# Editing a nanobody against an archaeal ArsR-type protein

The target was an archaeal protein containing an ArsR-type helix-turn-helix domain, and the binder was a 119-residue nanobody.

Target sequence: MEEETNLVKFFGDNPFVRILDSLIDNIGEDYSKKEIQELAGISKASLFSHWAKLEGLNLVKVTRVFGKTKLFTLNTKSQLIKDILKFEARMIEETIPKETISVKA

Starting nanobody: QVQLVESGGGLVQPGGSLRLSCAASGFTFSILNMYWVRQAPGKGPEWLSHMYLYLGLTKYTDSVKGRFTISRDNAKNTLYLQMNSLKPDDTAVYYCVARGRNRPSTYYWGQGTQVTVSS

Folding the sequences together gives this model.
């Protein structure tokens, strides 16, 4: 059973969140839309229905173009992306027990 | 497979300094959440400092704030703990701990390095 990320736990398990989650897991890399579909584990139809929103919110940017194929990466210069990453960092902190963890392997 | 190896521990006089290193392998280092944890004899583990994800944000427990500094070198996949103004109470085994973004309940531990602060 795959453990959910903090973004999926908070925002729900849907194609938009899965795309964002996959790009954050692979920050600094670029991919074609087909590769992003495969990373996110979503259908082609789901990718198409959500892609305009990703672009409209400036969450992705084009890095390279090979003929008709564009490669995209997470737009880490977007203030919205910076705020999402800060929110995730806070959620990670909130899931750590406050005093101590008695975990010695 | 994730592996963490600590080094840099030893015997030091009160007021001295040490720099601990944690060599990390088996993953993309920059996507991990990294921690330094210590355990003194007969006591529970104390989580000293955190380094979060891509942002490089750091946080410290009050007992070490201002004296210890966490840092990392992504090119070398190495986490550091610079420890200054050491006190006898800092005597402990120090552990490097990692937690993956996609598995927040899973923690990877190094084997630890002993730090002893004594006259």
């Amino acid at each position: 059973m795959e453990e959910e990320t903090n973004l999926v736990k908070f925002f729900g398990d849907n194609p938009f969140v899965r795309i964002l989650d996959s790009l954050i897991d692979n920050i600094g890399e670029d991919y074609s839309k087909k590769e992003i579909q495969e990373l996110a584990g979503i259908s082609k139809a789901s990718l198409f229905s959500h892609w305009a929103k990703l672009e409209g919110l400036n969450l992705v940017k084009v890095t390279r173009v090979f003929g008709k194929t564009k490669l995209f990466t997470l737009n880490t210069k977007s203030q919205l992306i910076k705020d999402i990453l800060k929110f995730e960092a806070r959620m990670i902190e909130e899931t750590i027990p406050k005093e101590t963890i008695s975990v010695k392997a | 497979q994730v592996q963490l190896v600590e080094s840099g521990g030893g015997l030091v006089q009160p007021g001295g300094s040490l720099r601990l290193s944690c060599a990390a392998s088996g993953f993309t280092f920059s996507i991990l959440n990294m921690y330094w944890v210590r355990q003194a004899p007969g006591k529970g583990p104390e989580w000293l400092s955190h380094m979060y994800l891509y942002l490089g944000l750091t946080k410290y427990t009050d007992s070490v704030k201002g004296r210890f500094t966490i840092s990392r070198d992504n090119a070398k996949n190495t986490l550091y703990l610079q420890m200054n103004s050491l006190k006898p109470d800092d005597t402990a085994v120090y552990y490097c701990v990692a937690r993956g973004r996609n598995r927040p309940s899973t923690y990877y531990w190094g084997q630890g390095t002993q730090v002893t602060v004594s006259s």

The site on the target comprised its N-terminal segment, a helix around Asp21 to Asp25, and a helix spanning Lys82 to Thr95, with adjoining loops. All structures and binding outcomes here were computer predictions, not measurements.

Each trial edited the best design so far, called the reference. Numbering is sequential along each chain, and residues belong to the binder unless marked as the target's.

## Trial 1: Y35L, Y52W, L55V, R101E

Predicted affinity fell with these edits across all three binding loops (CDRs). Neither the start nor this variant could be placed reliably on the target, so contacts offered no explanation.

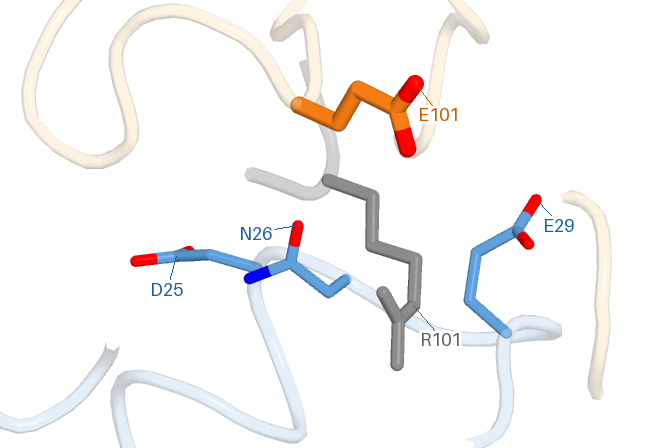
R101E near target Asp25, Asn26 and Glu29, with the old binder overlaid on the new pose (old side chain gray, new orange, target blue). Throughout, dashed lines are the polar contacts of just the one model drawn; a bond that most other predictions lack is treated as absent in the text.

## Trial 2: Y54E, L57I, R103K, T106V

This variant scored about level with the reference. Adding an acid to CDR2 alongside three milder swaps left the binding mode unresolved, and the edits were dropped.

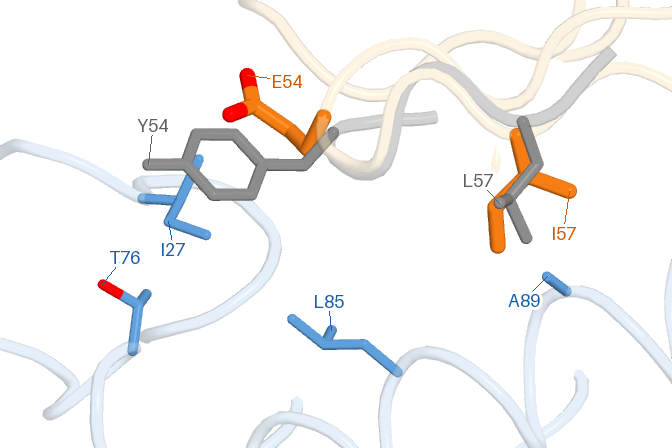
Y54E and L57I with target Ile27, Thr76, Leu85 and Ala89.

## Trial 3: Y52D, L57M

The pair brought a predicted loss. A small acid replaced an aromatic ring in CDR2, but the placement was too uncertain to interpret.

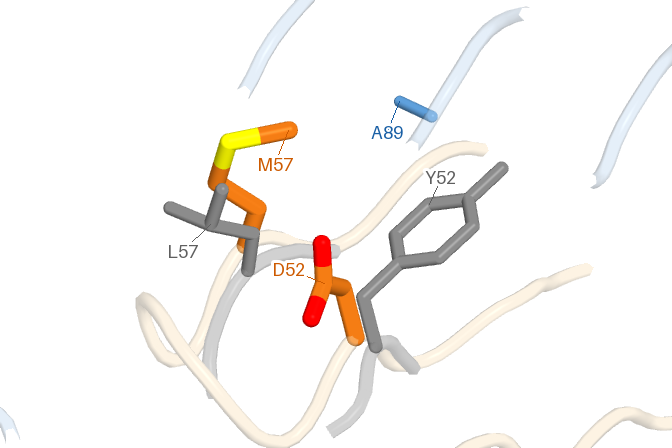
Y52D and L57M near target Ala89, with the old binder overlaid on the new pose.

## Trial 4: L57S, K59R

Predicted affinity stayed about the same. Arg59 formed a salt bridge with target Glu93 but lay near target Arg90, so attraction and repulsion may have cancelled. Ser57 found no consistent partner, and the start remained the reference.

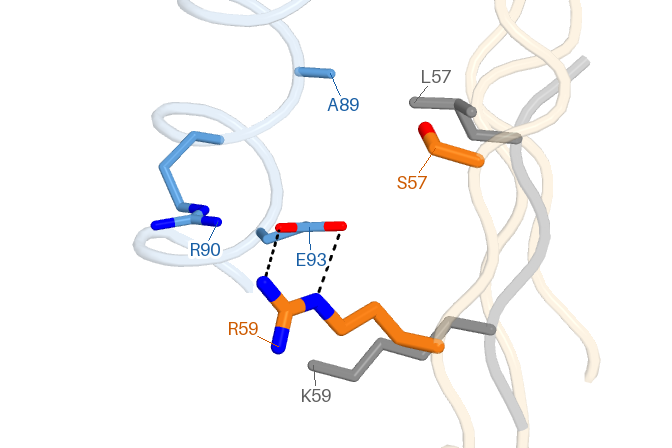
K59R and L57S with target Ala89, Arg90 and Glu93.

## Trial 5: Y35I, Y52L, Y54H, R101I

These edits scored below the reference. They removed three tyrosines and a positive charge without yielding a dependable interface to examine.

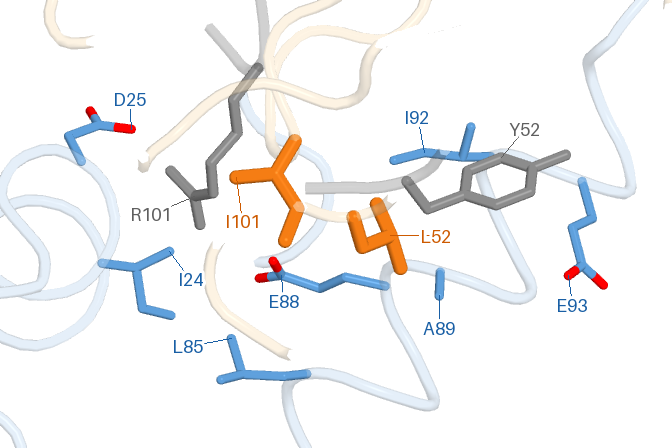
R101I and Y52L with target residues including Asp25, Glu88, Ala89 and Ile92.

## Trial 6: Y52K, L55N

Predicted affinity decreased. CDR2 became more polar, but with the binding mode still unsettled, the cause was unclear.

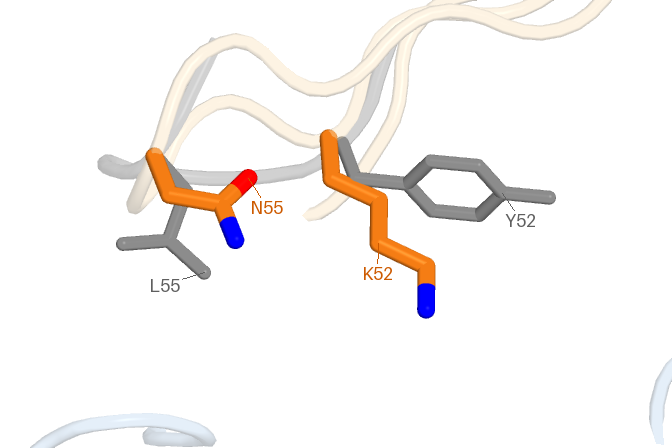
Y52K and L55N, with the old binder overlaid on the new pose and no target residue near enough to draw.

## Trial 7: Y52S, R101K

This pair was expected to reduce affinity. Lys101 preserved a positive charge while Ser52 gave up a ring, and again no trustworthy contacts explained the result.

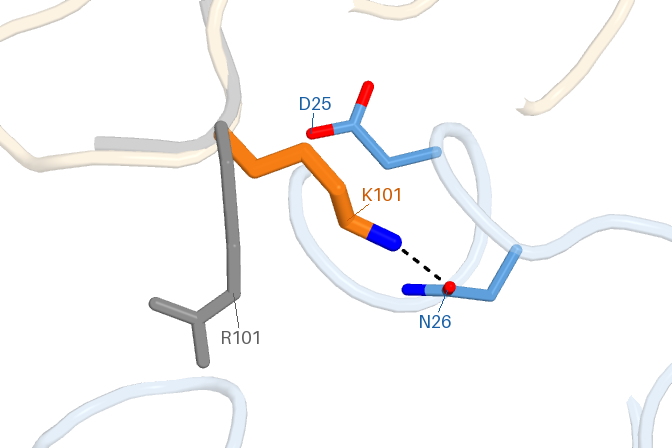
R101K near target Asp25 and Asn26, with the old binder overlaid on the new pose.

## Trial 8: I31Q, Y52I

Predicted affinity rose, and this variant became the reference. Unlike the start, it had a defined placement. In CDR1, Gln31 rested against target Asp25 and hydrogen-bonded to its backbone. In CDR2, Ile52 lay against target Ala89 and Ile92.

A compact, branched hydrocarbon plausibly suited that nonpolar helix face. Neither edit was tested alone, however, and the similar Leu52 had appeared in a losing combination in trial 5.

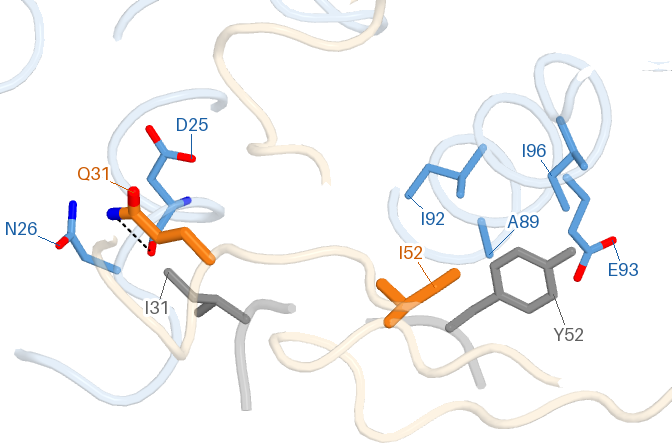
Y52I and I31Q with target residues including Asp25, Ala89 and Ile92.

## Trial 9: R99Q, N102R

These CDR3 edits gave a large predicted gain and were carried forward. Asn102 had only brushed target Glu3, Glu4 and Thr5, whereas Arg102 pressed against target Thr5 and formed a salt bridge with target Asp25.

Arg99 had hydrogen-bonded to target Thr95 and the backbone of target Ile92, but Gln99 merely grazed the latter residue. Arg101 also lost contact with target Thr5. Placing a long cation by an acidic patch may have outweighed these losses, although the two edits' effects could not be separated.

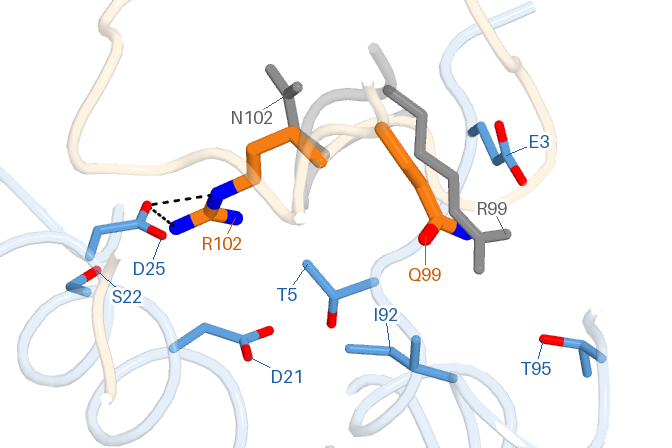
N102R and R99Q with target residues including Thr5, Asp25, Ile92 and Thr95.

## Trial 10: Y54W, L57Y, R101H, R102D

Predicted affinity fell sharply. Arg101 had made salt bridges to target Asp21, Asp25 and Glu88, and His101 replaced them with hydrogen bonds. Asp102 lost the bridge to target Asp25 and brought negative charge to an acidic region.

Trp54 and Tyr57 both added contacts, including a hydrogen bond from Tyr57 to target Glu93. These apparently could not make up for the lost charge pairing.

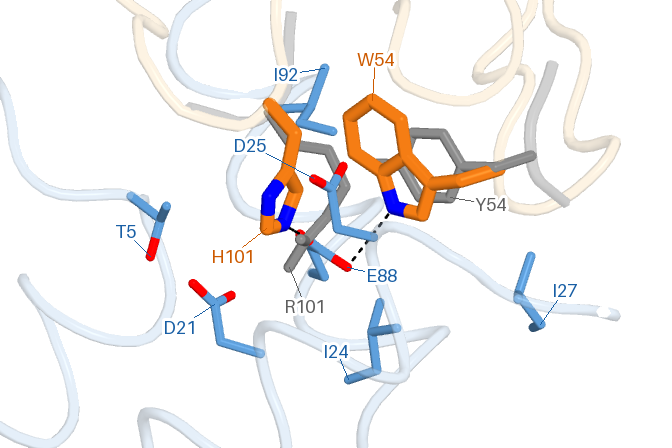
R101H and Y54W with target residues including Asp21, Ile24, Asp25 and Glu88.

## Trial 11: Y35T, R101K, R102Y, R103F

The variant scored far below the reference and could no longer be placed reliably. In the reference, Tyr35 lay against target Ile96, while Arg101 and Arg102 paired with target acids. Disturbing both regions was a likely cause, and retaining a positive charge with Lys101 was not enough.

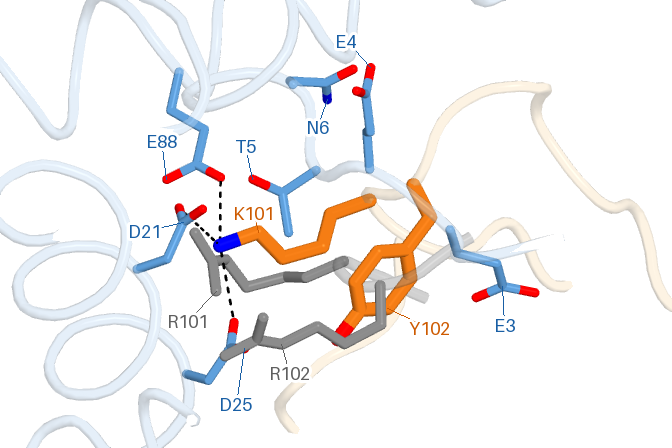
R101K and R102Y with target residues including Thr5, Asp21, Asp25 and Glu88.

## Trial 12: S105A, Y107H

A large predicted loss followed. Ser105 had held target Glu3 through backbone and side-chain hydrogen bonds, and Ala105 kept neither. Tyr107 had rested on target Pro97 and bonded to the backbone of target Thr95, whereas His107 made no lasting contact. Either change could have loosened CDR3.

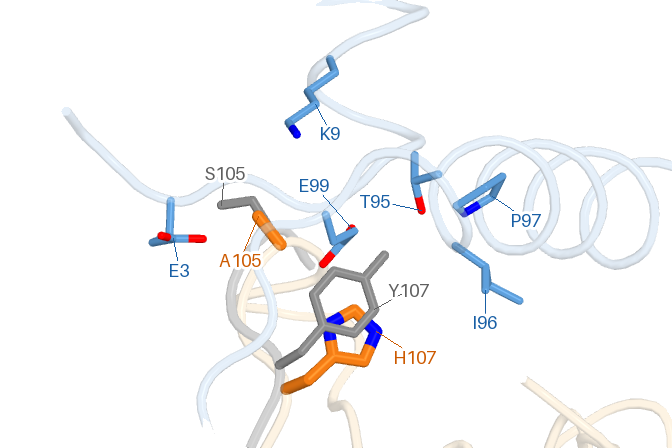
Y107H and S105A with target residues including Glu3, Thr95 and Pro97.

## Trial 13: L55V, R102Y, P104Y, T106K

Predicted affinity decreased greatly. Tyr102 exchanged the salt bridge to target Asp25 for a hydrogen bond. Pro104 had nestled along target Glu3 to Asn6, but Tyr104 only skimmed that segment, and Ser105 and Tyr107 each lost a hydrogen bond. Proline's rigidity may have helped hold the loop in place. Val55 retained contact with target Leu85, while Lys106 had no stable partner.

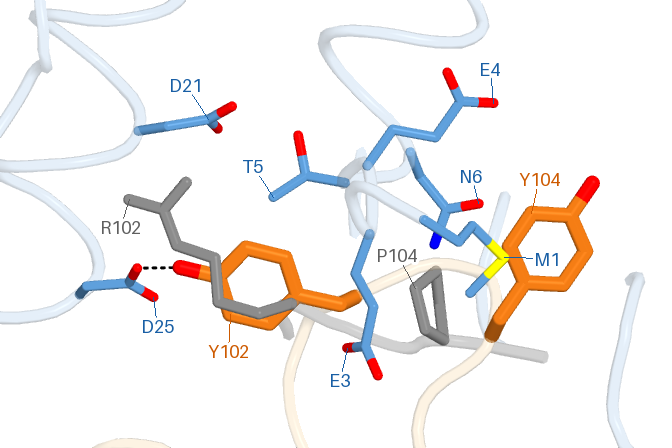
R102Y and P104Y with target residues including Glu3, Glu4, Thr5 and Asp25.

## Trial 14: Y35W, Y54S, R103M, P104N

This set was expected to reduce affinity substantially. Ser54 lost tyrosine's contact with target Ile24 and its hydrogen bond to target Glu88. Trp35 met target Ile92 instead of target Ile96. Asn104 traded proline's broad contact for a hydrogen bond to the backbone of target Met1, and position 103 stayed peripheral. With several regions altered, no single cause stood out.

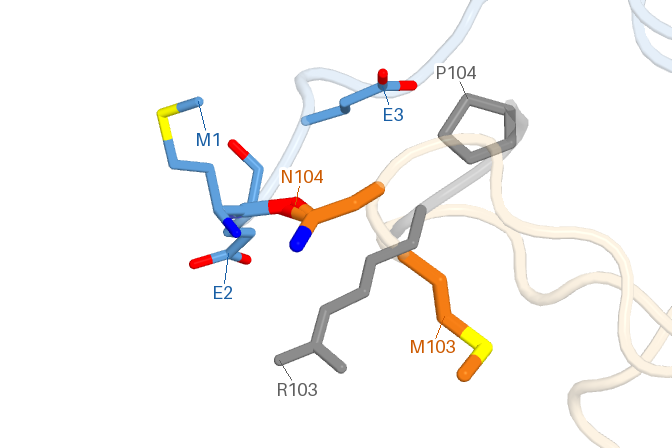
P104N and R103M near target Met1, Glu2 and Glu3, with the old binder overlaid on the new pose.

## Trial 15: Q31I, G100P, R103Q, Y107F

Predicted affinity increased, making this the new reference. The edited residues explained little: the restored Ile31 lay against target Asp25 without a hydrogen bond, and Phe107 lost tyrosine's bond to target Thr95. Gln103 remained marginal, and Pro100 had no regular target contact.

Elsewhere, Asn33 settled against target Ile92, Tyr54 packed against target Glu88, and Gln99 hydrogen-bonded to target Thr95. Replacing flexible glycine with proline may have organized CDR3, though no variant isolated that edit.

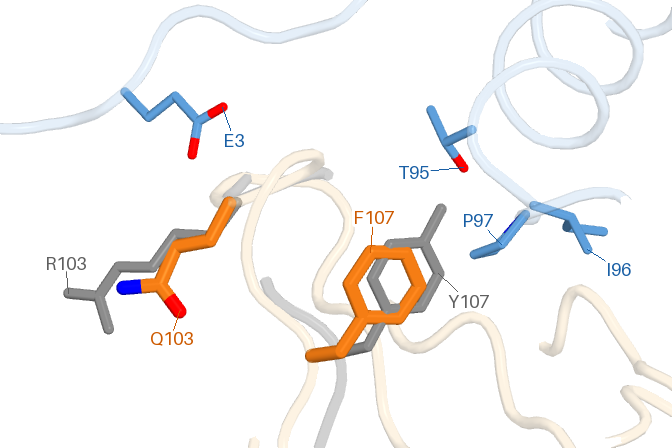
Y107F and R103Q with target Glu3, Thr95, Ile96 and Pro97.

## Trial 16: S30G, N33A

These CDR1 edits scored far below the reference. Ala33 scarcely reached target Ile92, Gly30 just grazed target Asp25, and Ile31 lost its contact there. Leu32 gained contacts with target Glu88 and Ile92, suggesting a loop rearrangement, but the contacts did not clearly account for so large a loss.

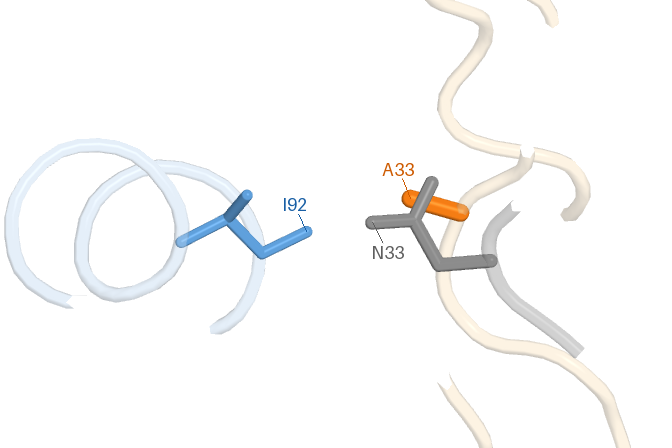
N33A beside target Ile92.

## Trial 17: I52F, P100L, Q103S, S105G

Predicted affinity fell steeply, and the binder shifted on the target. Phe52 kept contact with target Ala89 but exchanged target Ile92 for target Glu93, while Tyr54 lost its hold on target Glu88. Gly105 retained only the backbone hydrogen bond to target Glu3. Contacts at 100 and 103 were unchanged. The bulkier ring, the missing hydroxyl and a looser CDR3 could each have contributed.

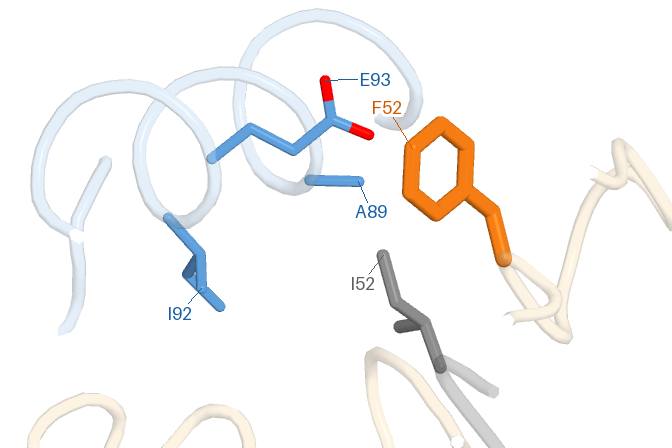
I52F with target Ala89, Ile92 and Glu93.

## Trial 18: L32S, N33A, L53G, Y54P

The result was a predicted gain, and all four edits entered the reference. Where Tyr54 had engaged target Ile24 and Glu88, Pro54 sat against the nonpolar target Ile27 and Leu85. His50 gained a hydrogen bond to target Glu93, which Ile52 now also touched, while Pro104 lost contact with target Asn6.

Positions 32 and 53 had no consistent target contact before or after, but the Gly53–Pro54 pair may have reshaped CDR2 favorably. N33A had also appeared in trial 16's loss, a reminder that a combination's outcome need not reflect each edit in it.

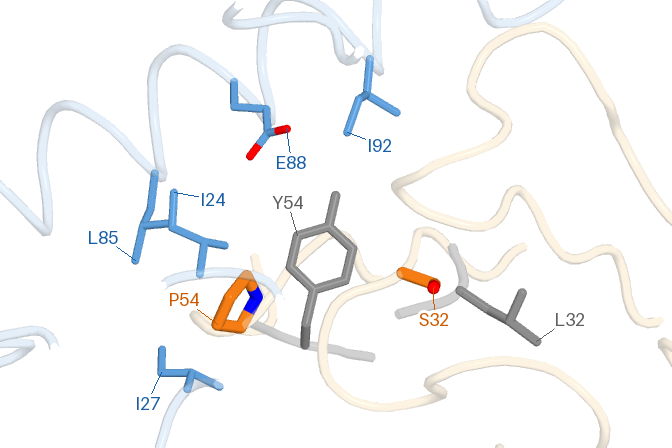
Y54P and L32S with target Ile24, Ile27, Leu85, Glu88 and Ile92.

## Trial 19: I31Y, Y35W

Predicted affinity decreased markedly. Tyr31 added a hydrogen bond to the backbone of target Asp25, and Trp35 kept contact with target Ile96. However, His50, Ile52 and Leu55 lost contacts with the target's Ile96, Glu93 and Lys86, respectively. The larger rings may have nudged CDR2 out of position.

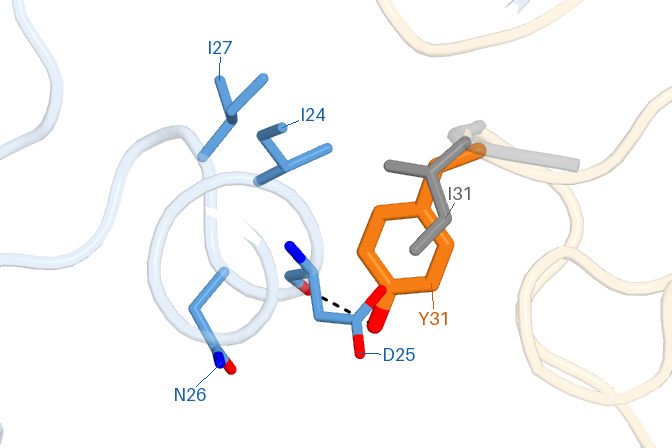
I31Y with target Ile24, Asp25, Asn26 and Ile27.

## The final design

The best design came from trial 18 and incorporated the edits of trials 8, 9 and 15, with position 31 back at isoleucine. It scored far above the start and had a confidently predicted interface.

Final nanobody: QVQLVESGGGLVQPGGSLRLSCAASGFTFSISAMYWVRQAPGKGPEWLSHMIGPLGLTKYTDSVKGRFTISRDNAKNTLYLQMNSLKPDDTAVYYCVAQPRRQPSTFYWGQGTQVTVSS

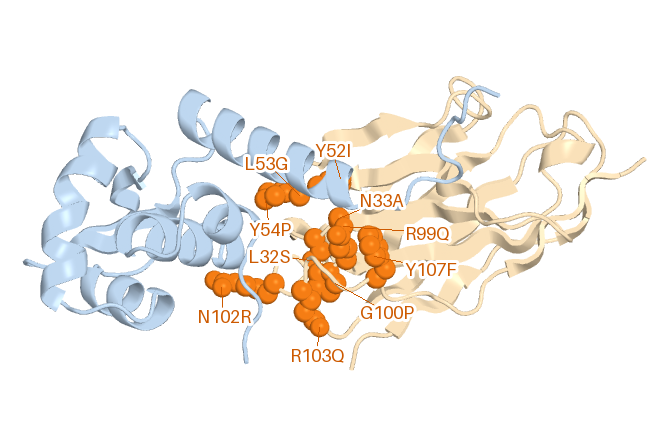
The final complex, with the target pale blue, the binder pale orange and side chains differing from the start as orange spheres.

## What this target wants from a binder

The predictions favored arginines in CDR3 facing the target's acids. In the final model, Arg101 bridged the target's Asp21, Asp25 and Glu88, and Arg102 bridged its Glu2 and Asp25. Rigid Pro104 and hydroxyl-bearing Ser105 held target Glu3, while polar Gln99 bonded to target Thr95.

They also favored compact nonpolar side chains in CDR2: Ile52 on target Ala89 and Ile92, Pro54 on target Ile27 and Leu85, and Leu55 around target Leu85. His50 and Lys59 supplied polar partners for target Glu93. Aromatic Tyr35, Phe107 and framework Trp47 together covered target Ile96 and Pro97.

The predictions disfavored combinations that replaced Arg101, Arg102, Pro104 or Ser105, put tryptophan at 35, or placed a large ring at 52. Because every trial changed several residues, these preferences were inferred from groups of edits and the contacts they shared.